Designing a minibinder against a Pseudomonadota lysozyme

This site on a lysozyme from Pseudomonadota posed a mixed chemical problem: charged side chains, nonpolar patches and the exposed backbone of glycine-rich loops all lay close together. An 89-residue minibinder had to meet them with two helices and the loop between. All structures and binding effects here were model predictions, and experiments might show otherwise.

Target sequence: MRVYRKAGLGLASAAVLAAAIPGVRHWEGRSLRAYQDIVGIWTICDGVTDGVKPGDLATPADCDARLMQELRSHAEGLSACIDDPLEAQIPRQTAAALLSWTYNVGVGAACGSTLVRHLNAGNWARVCPELSRWTRAGGQVIRGLVNRRAAERADCEAGLHEAGLI

Starting binder: DKEEEIIRLKRLILALEMALDDMKEADDEEEAKARLEGYKGKYIDKLIKALSSPEGSKEFREAFEQLKTIEDVKEAIKKVKKRLEEAEK

Co-folded model of the target and the binder:
Amino acid sequence: MRVYRKAGLGLASAAVLAAAIPGVRHWEGRSLRAYQDIVGIWTICDGVTDGVKPGDLATPADCDARLMQELRSHAEGLSACIDDPLEAQIPRQTAAALLSWTYNVGVGAACGSTLVRHLNAGNWARVCPELSRWTRAGGQVIRGLVNRRAAERADCEAGLHEAGLI
Amino acid sequence: DKEEEIIRLKRLILALEMALDDMKEADDEEEAKARLEGYKGKYIDKLIKALSSPEGSKEFREAFEQLKTIEDVKEAIKKVKKRLEEAEK
């Protein structure tokens, strides 16, 4: 990843990953036992599904390691769909909020979103409001997702404001 | 067995309906496709593999591999619901 920095860091940088962890742990919750989600997919820790089998158990340290691995993977995926000059301008707080959102909705969804299109157009004022449009699961608006998006949007906007981008 | 097939079909219908609902929130077709990709990676592809037995319908599997649009998802839901009705007889 090439860096055109003013005040920002790369999305997969250690600082951004560390900034995202507390919020993602908060919003995703944690299970030390494998369980099946609403559509029967085996899940563990902070929402991890890859390689999870019935009866799997994890320690807190195992979950921490899995979360870091998944966050880095999501950050690299999101970075790949953001133009380098624009990525370099993203403040740490904003980057952590966007990563938290991407972890929840998936890299494919994030990369094709109107949010990322505004970001790649340099239309900073329109980026963070897009988070409010990602509040549905199971066929309905979910209060927990509304609350999560509002918190993520606040962090997103705070970072952009501090950097003078909005 | 028959009970397992019914459970798998119900789960697939649910995943497809969740995807359809979310796709309707998209600004345009590009974002709708992106929203669908999230559900394909997490749920739909895995659930379709569970249905891809040697005795499974080739047309059924092929239709699900090419999901792209809201209309594709609506048609997929209809096909799975028909299969569910047959399994429940």

Each candidate carried substitutions in the binder and was compared with the parent sequence, the best design up to that point.

The first candidate was A34V, in the second helix, where alanine lay against the target's Ala109 and Gly112. For binding, the substitution was predicted to be strongly detrimental. Valine also reached target Trp134, but binder Asp21 lost its salt bridge to target Arg136, suggesting that the branched side chain shifted the fit.

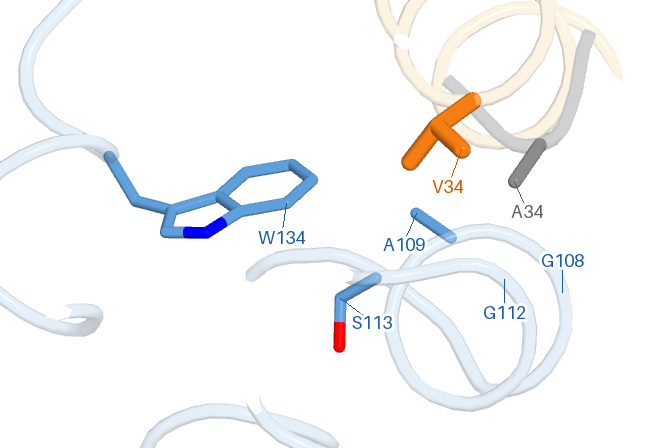
A34V near target Ala109, Gly112 and Trp134, with the old side chain gray, the new one orange and target residues blue. Each close-up shows one of several predicted models, with close polar atoms joined by dashes; the text counts only contacts that most of the models share.

The next candidate paired A34I with L14Y, in the first helix, where leucine touched target Ile38 and Val39. In the model, the pair appeared to impair binding severely. No reliable binding arrangement emerged. Crowding at position 34 would fit the valine result, but tyrosine could also have been responsible.

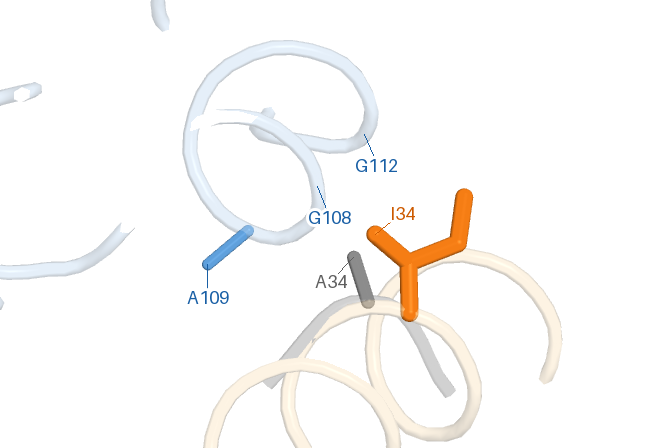
A34I near target Gly108, Ala109 and Gly112.

D27N changed a loop aspartate that hydrogen-bonded to target Thr114 and formed a salt bridge with Arg133, close to the like-charged Glu130. Introducing it kept predicted affinity about level. Asparagine hydrogen-bonded to both Thr114 and Arg133, so losing an attraction and a repulsion together may have balanced out.

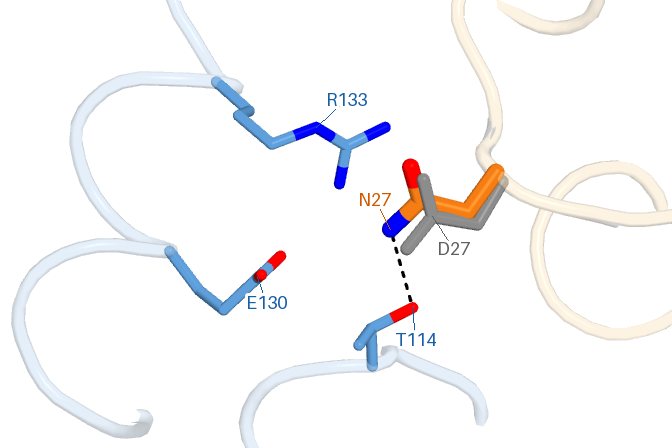
D27N near target Thr114, Glu130 and Arg133.

D21H and Y43L came together. Asp21 had paired with target Arg136 and touched Gly139, while Tyr43 rested on target Val39 and Ile41. The combination was computed to be neutral. Leucine kept both nonpolar contacts and histidine touched target Gly138. Binder Asp22 gained contacts with that target loop, perhaps offsetting the lost salt bridge and hydrogen bonds.

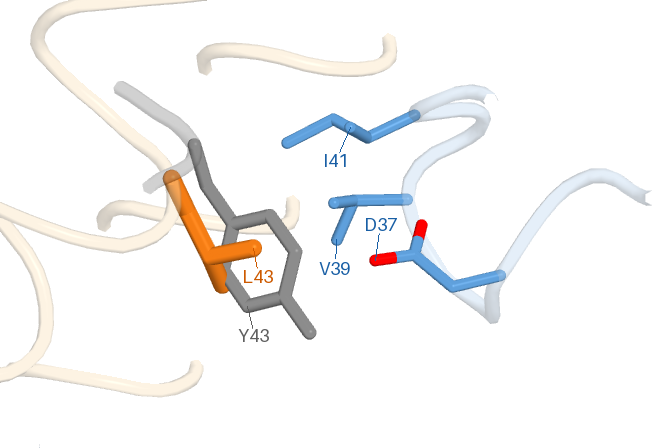
Y43L near target Asp37, Val39 and Ile41.

L47M replaced a second-helix leucine that only grazed target Val39. As modeled, it appeared to impair binding. Methionine made fuller contact with Val39, so the contacts did not explain the decline.

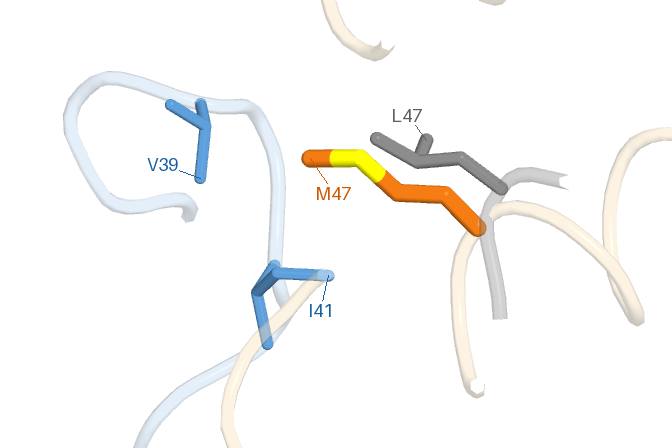
L47M near target Val39 and Ile41.

G41E added a side chain where the second helix had no steady target contact. Introducing it raised predicted affinity, and this candidate became the parent sequence. Glutamate only brushed target Gly106, Val107 and Gly108. It may have steadied the binder's helix, as replacing glycine often does, or favored the backbone amides there.

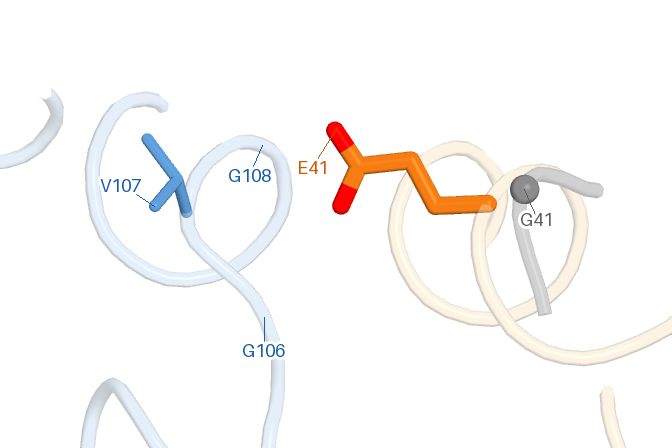
G41E near target Gly106, Val107 and Gly108.

E25H changed a first-helix glutamate that formed a salt bridge with target Arg136 and bonded through its own backbone to Arg133. For binding, it was predicted to be neutral. Histidine lay against Arg136 and hydrogen-bonded to it, apparently an adequate substitute for the charge pair.

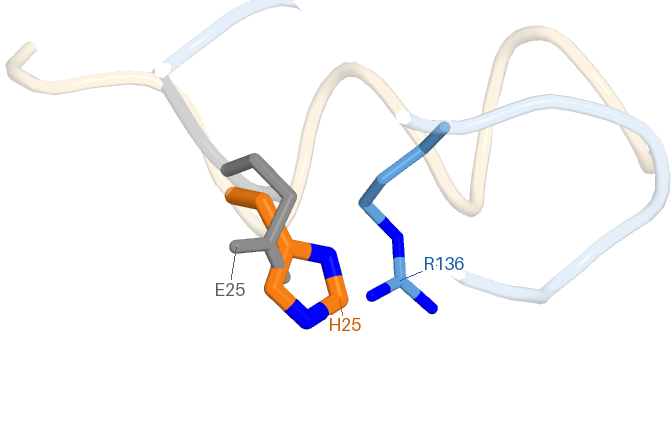
E25H beside target Arg136.

E30M replaced a second-helix glutamate that lay along target Arg117 and formed a salt bridge with it. The modeled substitution appeared to leave binding unaffected. Methionine kept the packing, suggesting that this charge pair contributed little.

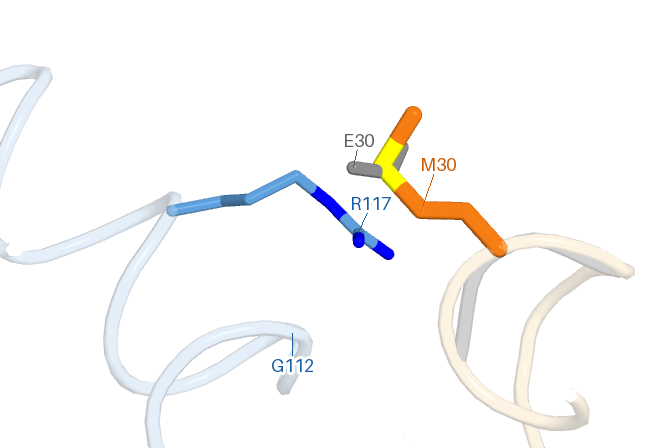
E30M near target Gly112 and Arg117.

E31W altered the neighboring glutamate, which touched target Ser113 and Trp134, hydrogen-bonded to Thr114 and paired with Arg133, despite nearby Glu130. Introducing it sharply lowered predicted affinity. Tryptophan lay against Arg133 and Trp134 but made neither polar bond, and binder Asp27 and Glu30 lost contacts too. The ring was probably too bulky for this polar spot.

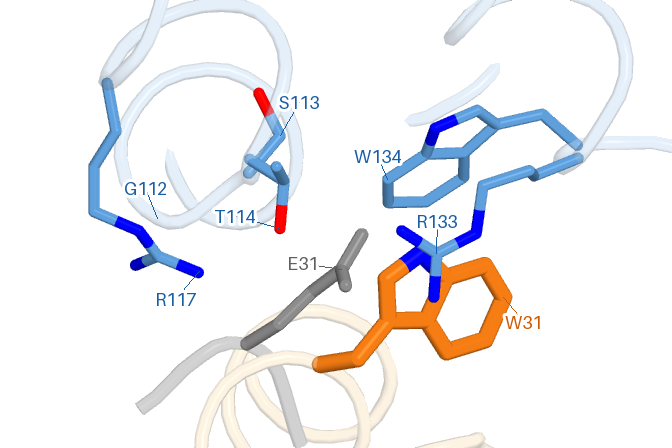
E31W among target Ser113, Thr114, Arg133 and Trp134.

R35F replaced a second-helix arginine that touched target Trp134 and hydrogen-bonded to the backbone of Arg133, bringing two positive charges close. It was predicted to be beneficial and joined G41E in the parent sequence. Phenylalanine kept the Trp134 contact, and binder Asp22 gained contacts with target Arg136 and Ala137. Aromatic packing and relief of repulsion plausibly outweighed the lost hydrogen bonding.

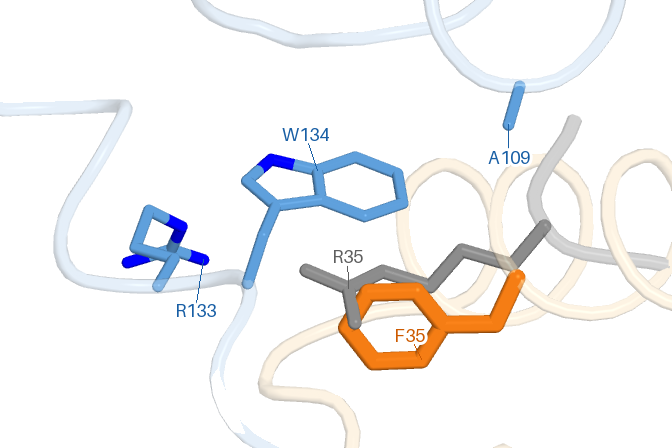
R35F near target Ala109, Arg133 and Trp134.

D22E lengthened that first-helix aspartate, which also hydrogen-bonded to the backbone of target Gly138 and Gly139. In the model, it appeared to impair binding. Glutamate retained Arg136 and Gly138 but lost Ala137 and Gly139, suggesting that the shorter side chain matched the loop better.

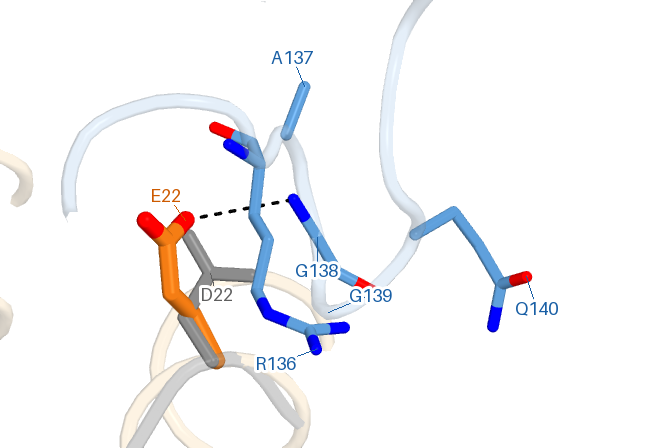
D22E beside the target loop from Arg136 to Gln140.

R11V shortened a first-helix arginine that lay across target Val39 and Gly40. Introducing it greatly lowered predicted affinity. Valine reached only Val39. Binder Lys46 traded target Ile41 for a hydrogen bond to Thr49, and binder Leu47 left Val39. Arginine's length probably helped seat this end of the interface.

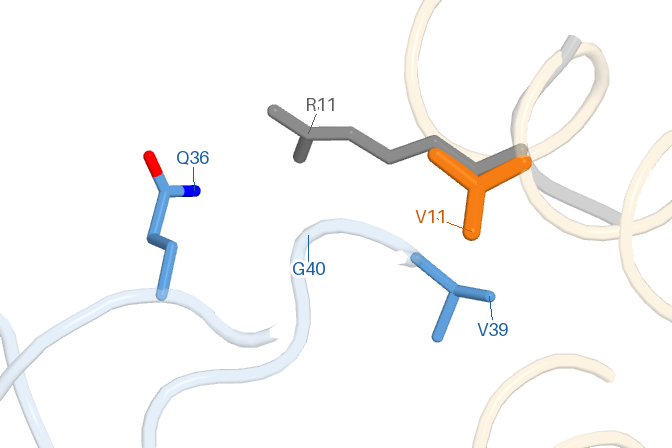
R11V near target Gln36, Val39 and Gly40.

F35L exchanged the ring resting on target Trp134 for an aliphatic side chain. For binding, this was computed to be detrimental. Leucine still touched Trp134, but binder Ala34 no longer did. Since both arginine and leucine fared worse than phenylalanine, the aromatic shape itself probably mattered.

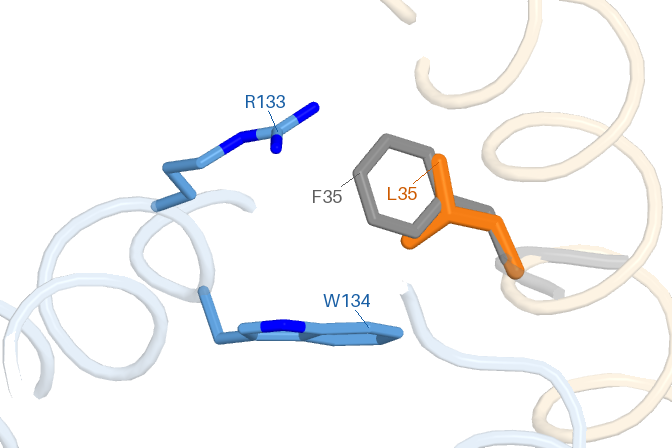
F35L near target Arg133 and Trp134.

A15V was combined with D22S. Ala15, in the first helix, just reached target Val39, while Asp22 held the target's Arg136 to Gly139 loop. As modeled, the pair appeared to impair binding severely. No dependable complex was predicted, so possible crowding by valine could not be separated from the loss of aspartate's bonds.

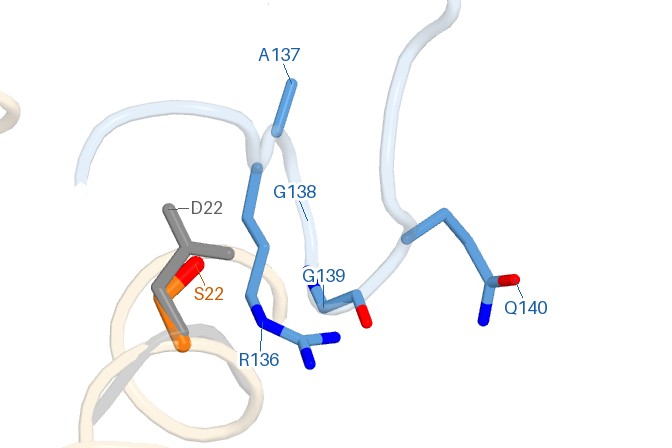
D22S, laid onto the earlier design's pose, beside target Arg136 to Gln140.

D21G was combined with G38M. Asp21 by then rested on target Gly138, and binder Gly38, in the second helix, scarcely touched target Val105 and Ala109. Introducing the pair raised predicted affinity, and both entered the parent sequence. Gly21 made little contact, whereas Met38 packed against target Val105 and Trp134. Binder Glu37 also reached target Ala109, and binder Lys42 bonded to the backbone of target Asn104. Filling a nonpolar gap was a plausible explanation, though neither substitution was tested alone.

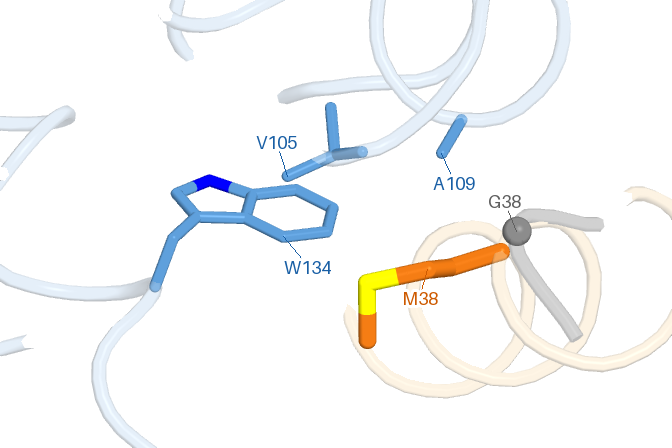
G38M near target Val105, Ala109 and Trp134.

E25H was tried on this parent sequence, where glutamate still paired with target Arg136. It was predicted to be neutral. Histidine hydrogen-bonded to Arg136 and the backbone of target Gly139, which seemingly only compensated for the salt bridge.

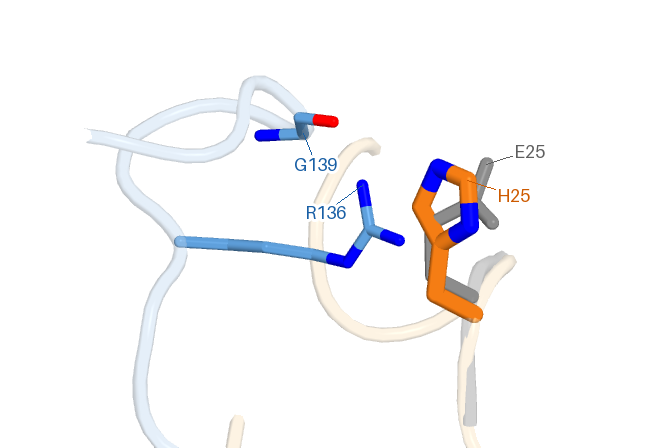
E25H near target Arg136 and Gly139.

E25H was then paired with E30M, replacing the glutamates against target Arg136 and Arg117. The modeled combination appeared to leave binding unaffected. Histidine hydrogen-bonded to Arg136 and methionine lay along Arg117, while binder Lys46 lost its bond to target Thr49. As in the single substitutions, neither position seemed to need a negative charge.

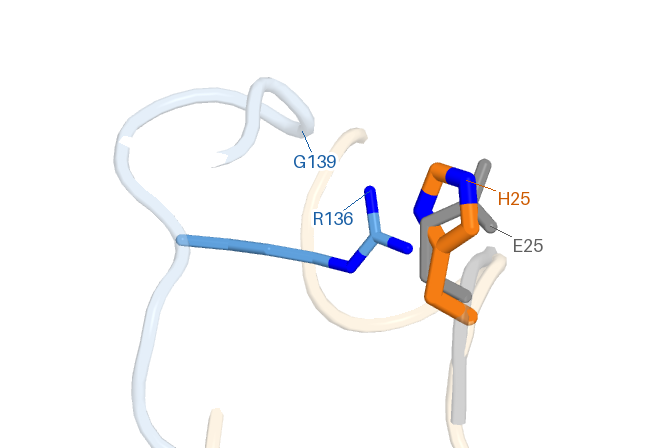
E25H, from the paired substitution, near target Arg136 and Gly139.

The best design overall carried D21G, R35F, G38M and G41E. It was predicted to bind far better than the starting binder, with a confidently modeled interface.

Final binder: DKEEEIIRLKRLILALEMALGDMKEADDEEEAKAFLEMYKEKYIDKLIKALSSPEGSKEFREAFEQLKTIEDVKEAIKKVKKRLEEAEK

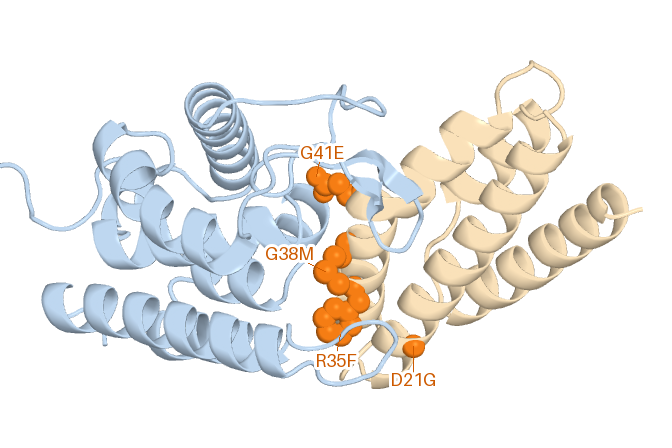
The final complex, with the target pale blue, the binder pale orange and the side chains that differ from the start as orange spheres.

For this target, the predictions favored nonpolar packing around its Trp134: an aromatic ring at binder position 35, a small alanine at 34 and, with less certainty, methionine at 38. They favored glutamate over glycine at 41, where it finally hydrogen-bonded to the backbone of target Val107 and Gly108. They also favored keeping binder Asp22 against the target's Gly138 and Gly139, binder Glu31 paired with target Arg133, and the long binder Arg11 across target Val39 and Gly40.

Binder positions 25, 27 and 30 tolerated uncharged replacements that preserved contact. The predictions argued against branching at 34, a bulky ring at 31, a longer acid at 22, a short side chain at 11, leucine or arginine at 35, and methionine at 47.